The target is a bacterial helix-turn-helix transcriptional regulator, and the binder is a nanobody, numbered sequentially along the chain shown.

Target sequence: MQRHCQHLCERFQLAMELLARPWNGLIVATLEEGPLRFGELAERVEGIGDRMLSSRLKELEAGGVLVREVEPGPPVRVRYRLTPAGEGFRAVLDSISRWGEQLEQGRRSAGGASARAPRRARAAAGARAARQP

Starting binder sequence: QVQLQESGGGLVQAGGSLRLSCAASGRISFILEMGWYRQAPGKERELVATIDDDGDTKYADSVRGRFTIARDNAKNTVYLQMNSLNPEDTAVYYCNALIFDLDEKDPIYYWGQGTQVTVSS

Structure prediction before any mutation:
Amino acid sequence: MQRHCQHLCERFQLAMELLARPWNGLIVATLEEGPLRFGELAERVEGIGDRMLSSRLKELEAGGVLVREVEPGPPVRVRYRLTPAGEGFRAVLDSISRWGEQLEQGRRSAGGASARAPRRARAAAGARAARQP
Amino acid sequence: QVQLQESGGGLVQAGGSLRLSCAASGRISFILEMGWYRQAPGKERELVATIDDDGDTKYADSVRGRFTIARDNAKNTVYLQMNSLNPEDTAVYYCNALIFDLDEKDPIYYWGQGTQVTVSS
């Protein structure tokens, strides 16, 4: 009998591909608070351009993670909402976040002082005003 | 302001073909999706076909295999090639598009004025 975990291959690879695409994790995390318009997502997902955000939302919808819904107008707009399968993606993101905290705690304990304190914490608040490439 | 203009409608005999066009104009950043709806007298407006900016298409079951949607992104134009027409295809055909205009944070749905297609037996 095979000892390999072959039953994971295709479905696991699909999930990992969705997870590994830049922006997908952040998009899903942003939608956990409820449905959002495109413009609201673009504001909250720092640094993503409209064309890239549109592309990622289509991939996530095709993967069954979210749906696009018509928002009545005027004007008639769209909103994006997580599916039940998208809630499962959230649990993966939560686990990754907790693991990241464990890794950071281990780094600080081993090193004493932070050797690579990022300067980005305050600059991130200022950069969102300009979404130019 | 953004506008959609249909063309190509008309009268055709059953079994014939027509090609509809719809051009978007105005202050457009890009078009997320374009499509066609139709409405026969006394009926509700129904989806015919859509095509997104990647070329992925969707078709109503009643037209699958007979109609083909395509778009020319350089011209902001969508086409509907309608083959093997029958009298039940008689309707006003409306262009529809989900468009990022340059003055809005959200893409907005726009509609054309409609073009009549009449299929005689």

All structures and effects described here were computed from models and interface scores; none was measured by experiment.

## Round 1: E104->N with D106->L

Both edits fell in CDR3, the nanobody's third binding loop. In the baseline, here the starting design, E104 only grazed the target's R77. D106 did far more: it lay against R37 and R77, formed a salt bridge with R77, and its side chain hydrogen-bonded to the backbone of F38 and G39. The edits removed both negative charges.

Relative to the baseline, the pair seems, by prediction, to strongly disfavor complex formation with the target. The baseline stayed as it was. The model could not place the edited binder reliably, so there are no new contacts to read. A likely reason is that leucine can neither pair with an arginine's positive charge nor hydrogen-bond through its side chain, though the two edits were not separated.

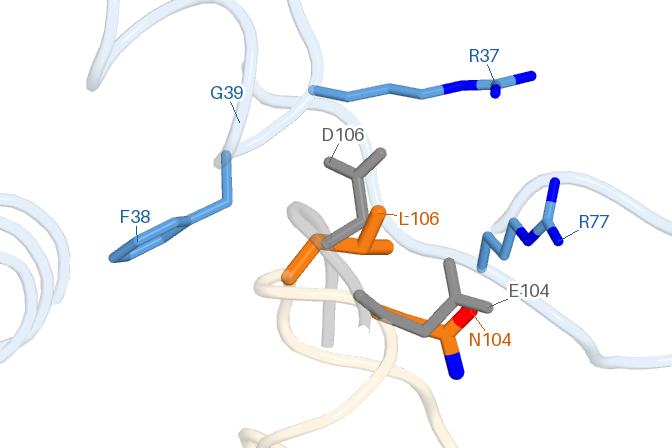
Close-up of E104->N and D106->L near target residues R37, F38, G39 and R77, with the old side chains in gray, the new ones in orange and the target in blue. Throughout, dashed lines are the polar contacts of just the one model drawn; only those that persist from model to model count as bonds in the text.

## Round 2: L32->P

L32 sits in CDR1, the first loop. It made only slight contact with the target's S54, on a helix, and R68, on a strand. The edit replaced a flexible, greasy side chain with a compact ring.

The binder bearing L32->P was predicted to outperform the baseline, and it became the new baseline. P32 itself still only brushed S54. The gains appeared elsewhere on the binder: F100 now reached S54, while Y109 hydrogen-bonded to the target's R68 and lay against V70. Perhaps a bulky greasy residue with little to hold was no asset here, but the contacts at position 32 alone don't explain the gain.

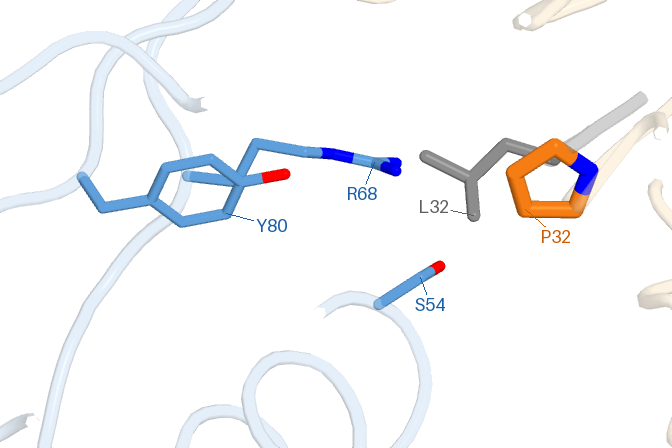
Close-up of L32->P with target residues S54, R68 and Y80.

## Round 3: D52->K with F100->Y

D52, in CDR2, formed a salt bridge with the target's K58, as did its neighbors D53 and D54. F100, in CDR3, nestled against F38, D50 and S54 on the target's helices. One edit reversed a charge; the other added a hydroxyl to an aromatic ring.

Status of D52->K with F100->Y: predicted affinity sharply diminished versus the baseline, which was kept. Y100 held all three of its neighbors, but K52 lost the salt bridge and made only slight contact with K58. Two lysines repel each other, so the charge reversal is a plausible cause. Because the edits came together, the tyrosine cannot be cleared.

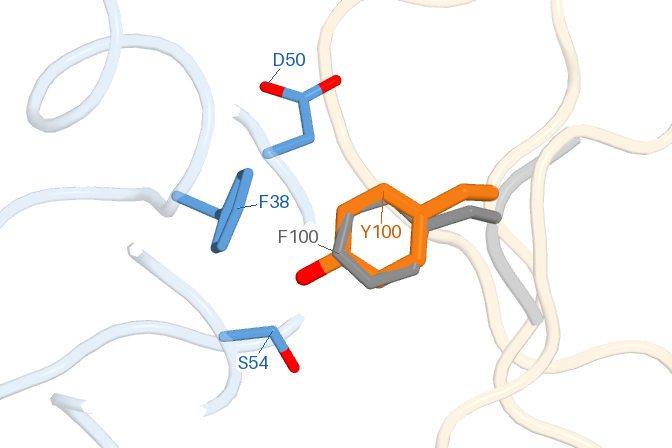
Close-up of F100->Y with target residues F38, D50 and S54.

## Round 4: S29->T with F30->Y

These CDR1 neighbors both faced a target helix. S29 hydrogen-bonded to R51 through its own backbone, and F30 packed against D50, R51 and S54. Each edit was modest: a methyl group added at 29, a hydroxyl at 30.

Relative to the baseline, the pair probably binds worse, according to the model, so the baseline stood. T29 no longer made the hydrogen bond, Y30 lost its contact with D50, and F100 let go of S54. The tyrosine's extra polar group may fit less comfortably than a plain ring, but the round cannot say which edit did the harm.

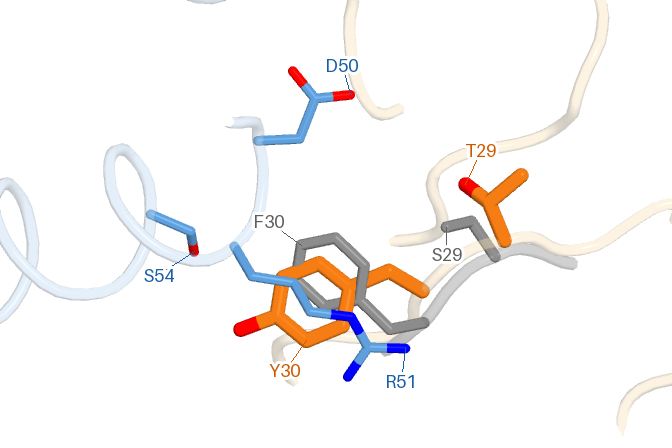
Close-up of S29->T and F30->Y with target residues D50, R51 and S54.

## Round 5: L98->N

L98, in CDR3, lay near two residues on the target's strands, R68 and V78, touching each lightly. The edit kept a side chain of similar size but made it polar.

Swapping in L98->N was predicted to leave the binder a much weaker binder of the target, and the baseline was retained. N98 still grazed R68 but lost V78, and Y109 lost its contact with V70. The likely reason is polarity: an amide gains little beside valines, where a greasy side chain is at home.

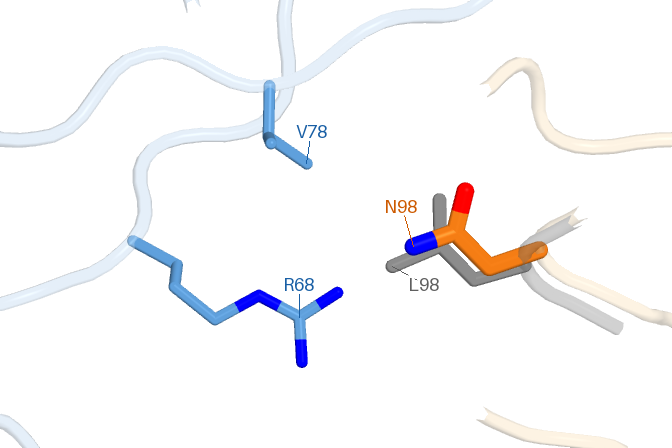
Close-up of L98->N with target residues R68 and V78.

## Round 6: F100->V

This edit returned to F100, which packed against the target's F38, D50 and S54. Valine is also hydrophobic, but it is much smaller and has no ring.

What F100->V does to binding, relative to the baseline, is reduce it greatly, by prediction. The baseline did not change. V100 only skimmed D50. D106 gained a salt bridge with the target's R37 but lost its hydrogen bond to the backbone of F38; K105's salt bridge with E43 and Y109's contact with V70 also went. Valine is probably too short to fill the space the phenylalanine occupied.

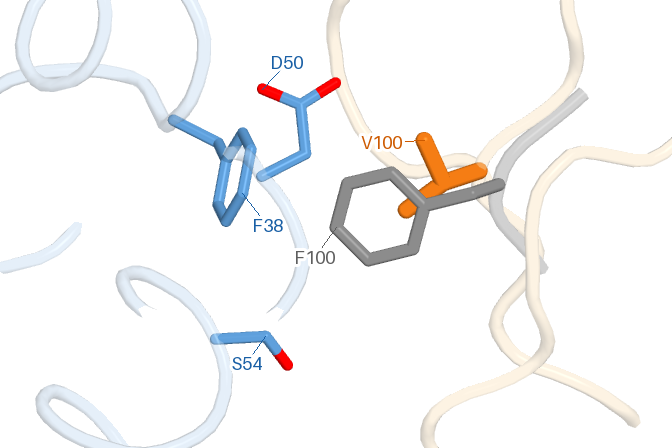
Close-up of F100->V with target residues F38, D50 and S54.

## Round 7: F100->I

The same phenylalanine, with the same three target neighbors, was now exchanged for isoleucine, which is larger than valine but still branched close to the backbone.

Relative to the baseline, F100->I seems, in the model, to strongly disfavor complex formation with the target, and the baseline carried on. Yet I100 kept F38 and D50, losing only S54. New salt bridges joined E104 to R77 and D106 to R37, and I108 reached R77. Against that, F30 lost D50, K105 lost E43, and D106 lost its hydrogen bond to F38's backbone. This mixed tally does not explain so large a drop.

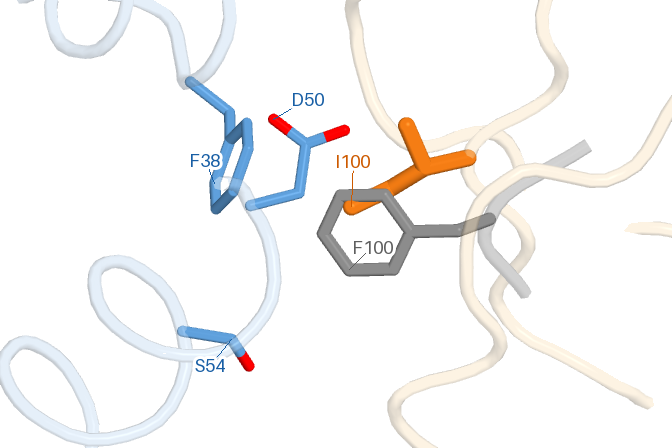
Close-up of F100->I with target residues F38, D50 and S54.

## Round 8: P32->T

P32, carried in the baseline since Round 2, made slight contact with the target's S54. Threonine is similarly small, but it lacks the ring and brings a hydroxyl.

The binder bearing P32->T was predicted to perform about like the baseline, and it was not carried forward. T32 brushed S54 just as proline had. With so little contact on either side of the edit, the position probably tolerates either small residue, which suggests that the proline ring itself is not essential.

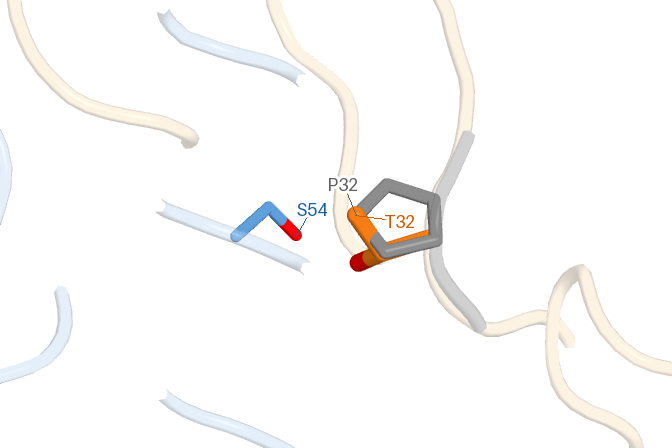
Close-up of P32->T with target residue S54.

## Round 9: D52->P with I108->L

D52 again offered its salt bridge to the target's K58, this time facing replacement by an uncharged residue. I108, in CDR3, packed on P75 in a target loop; leucine would keep the same size and greasiness in a different shape.

Status of D52->P with I108->L: predicted affinity diminished versus the baseline, which remained in place. P52 barely met K58 and had no charge to offer it, while L108 kept P75 and added R77. The lost salt bridge is the likelier cause, but the edits were not tested apart.

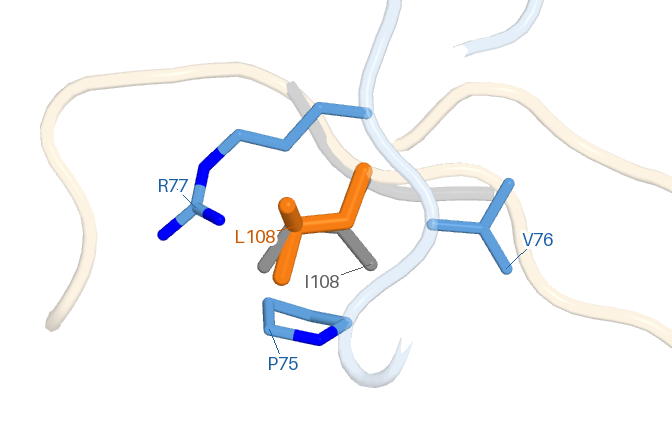
Close-up of I108->L with target residues P75, V76 and R77.

## Round 10: S29->G

S29 was edited again, now alone. Its backbone hydrogen-bonded to the target's R51, and glycine would strip away the side chain altogether.

Relative to the baseline, S29->G probably binds about the same, by prediction, and the baseline was kept. G29 stayed near R51, but the hydrogen bond was gone. The model therefore seems to place little weight on that bond or on the serine side chain.

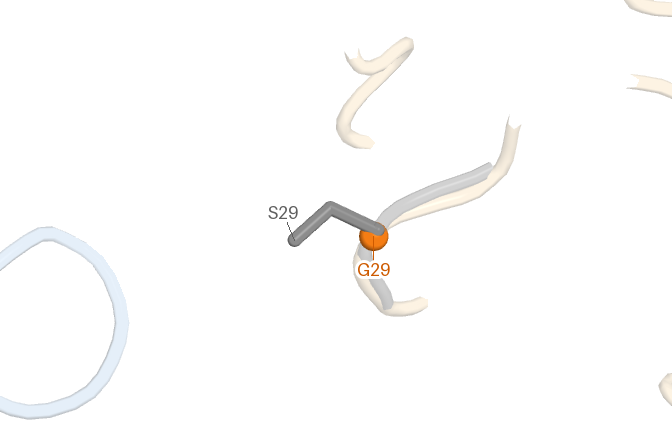
Close-up of S29->G, where no target residue lies close enough to be drawn.

## Round 11: F100->L

F100 still packed on the target's F38, D50 and S54. Leucine has the same number of carbons as isoleucine, but it branches one carbon further from the backbone.

Swapping in F100->L was predicted to leave the binder about as good a binder of the target as the baseline, which was not replaced. That is surprising on contacts alone: L100 kept only D50, and Y109 lost both its hydrogen bond to R68 and its contact with V70. Side-chain shape may matter here, since valine and isoleucine, both branched next to the backbone, fared far worse.

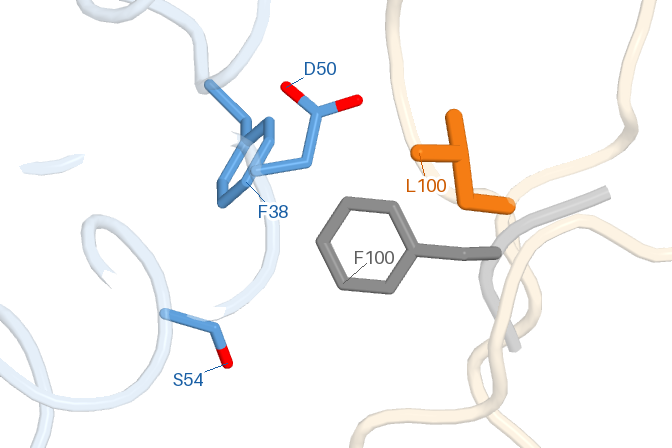
Close-up of F100->L with target residues F38, D50 and S54.

## Round 12: P107->L with Y109->F

Both edits were in CDR3. P107 packed on the target's F38. Y109 paired backbone to backbone with V76, packed on V70, V76 and V78, and hydrogen-bonded to R68. The edits gave 107 a longer greasy side chain and took the hydroxyl from 109.

What the paired edit does to binding, relative to the baseline, is improve it, by prediction, and it became the new baseline. L107 kept F38 and added V78. F109 kept the backbone pairing, V76 and V78, but lost R68 and V70. Elsewhere, F30 reached F38, I108 reached R77, and E104 formed a salt bridge with R77, while K105 lost its salt bridge with E43. More greasy surface near the valines probably helped, though the credit cannot be divided.

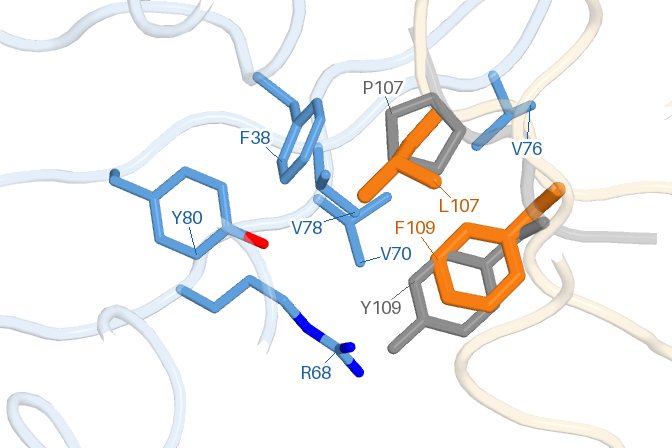
Close-up of P107->L and Y109->F with target residues F38, R68, V70, V76, V78 and Y80.

## Round 13: F109->L

F109 now packed on V76 and V78 and paired with V76 through the backbone. Leucine would keep the greasiness but not the ring.

Relative to the baseline, F109->L seems, in the model, to leave complex formation with the target essentially unaffected, and the baseline stayed. L109 kept the backbone pairing and V76 but lost V78, while L98 picked up R68. A hydrophobic side chain may be enough here, ring or no ring.

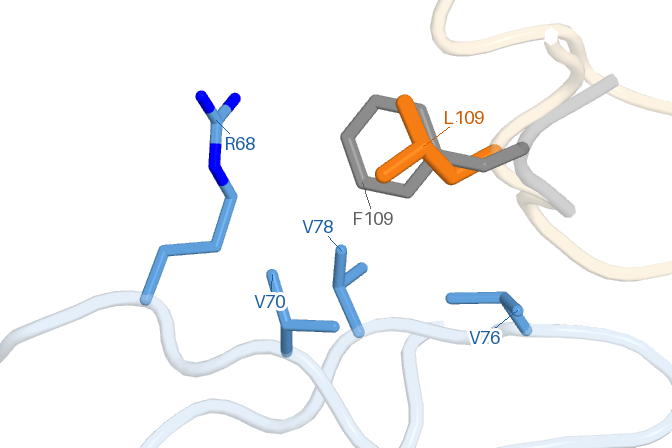
Close-up of F109->L with target residues R68, V70, V76 and V78.

## Round 14: F109->W

The same F109, with the same neighbors, was exchanged for the largest aromatic residue.

The binder bearing F109->W was predicted to perform about like the baseline, and the baseline was kept. W109 held the backbone pairing and its packing on V76 but lost V78. The added bulk seems to be tolerated without bringing any benefit.

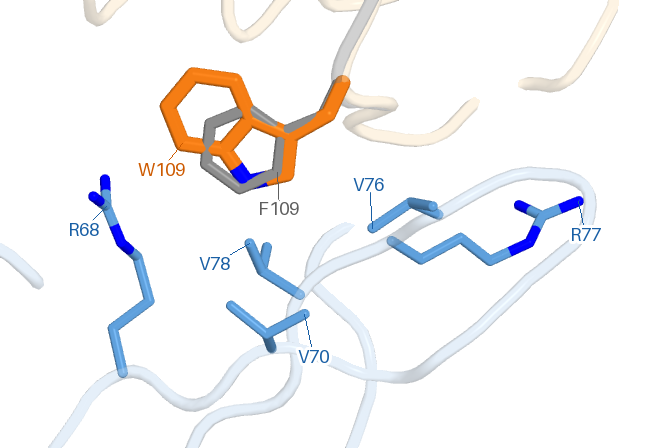
Close-up of F109->W with target residues R68, V70, V76, R77 and V78.

## Round 15: D106->N

D106 formed a salt bridge with the target's R77, and its side chain hydrogen-bonded to the backbone of G39. Asparagine is nearly the same size but carries no charge.

Status of D106->N: predicted affinity diminished versus the baseline, which therefore stood. N106 kept the hydrogen bond to G39 but lost the salt bridge. F109 gained V70, while F30 lost F38 and I108 lost R77. Since size barely changed, the missing negative charge is the likeliest reason.

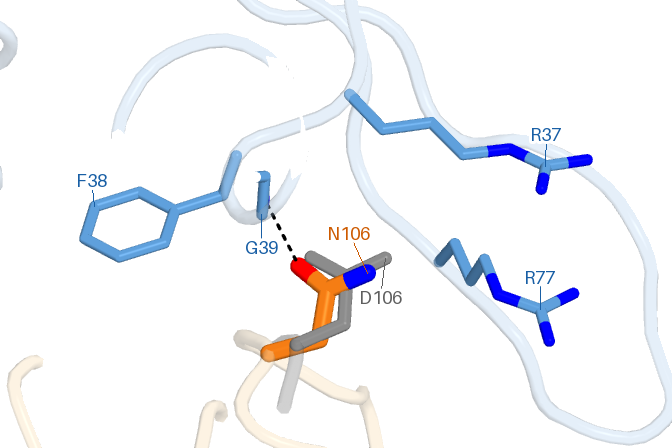
Close-up of D106->N with target residues R37, F38, G39 and R77.

## What this target wants from a binder

The best design overall was the baseline set in Round 12, which carries L32->P, P107->L and Y109->F. It is predicted to bind far better than the starting design.

Final binder sequence: QVQLQESGGGLVQAGGSLRLSCAASGRISFIPEMGWYRQAPGKERELVATIDDDGDTKYADSVRGRFTIARDNAKNTVYLQMNSLNPEDTAVYYCNALIFDLDEKDLIFYWGQGTQVTVSS

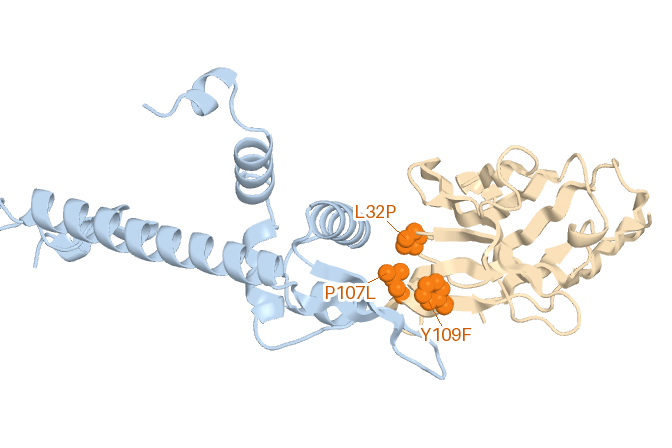
The whole final complex, with the target in pale blue, the binder in pale orange and the side chains that differ from the start as orange spheres.

The predictions favor matching the target's positive charges with acids. Position 106 wants aspartate, facing R77: losing the charge alone was costly. Position 52 probably wants aspartate too, facing K58, though both of its replacements were tested alongside other edits. D53, D54 and E33, which form salt bridges with K58 and R68, were never varied.

Between these charges, the predictions favor greasy side chains. Position 98 wants leucine rather than a polar residue near V78. Position 100 accepts phenylalanine or leucine, but valine and isoleucine should be avoided. Position 109 accepts phenylalanine, leucine or tryptophan beside V76 and V78. Leucine at 107 looks promising, but it was tested only together with Y109->F. Phenylalanine at 30 is the safer choice, since tyrosine was tried only alongside S29->T.

Some positions are forgiving. Position 32 takes proline or threonine equally well, and both look better than leucine; position 29 takes serine or glycine. Above all, avoid placing a positive charge opposite K58 or giving up the negative charge opposite R77.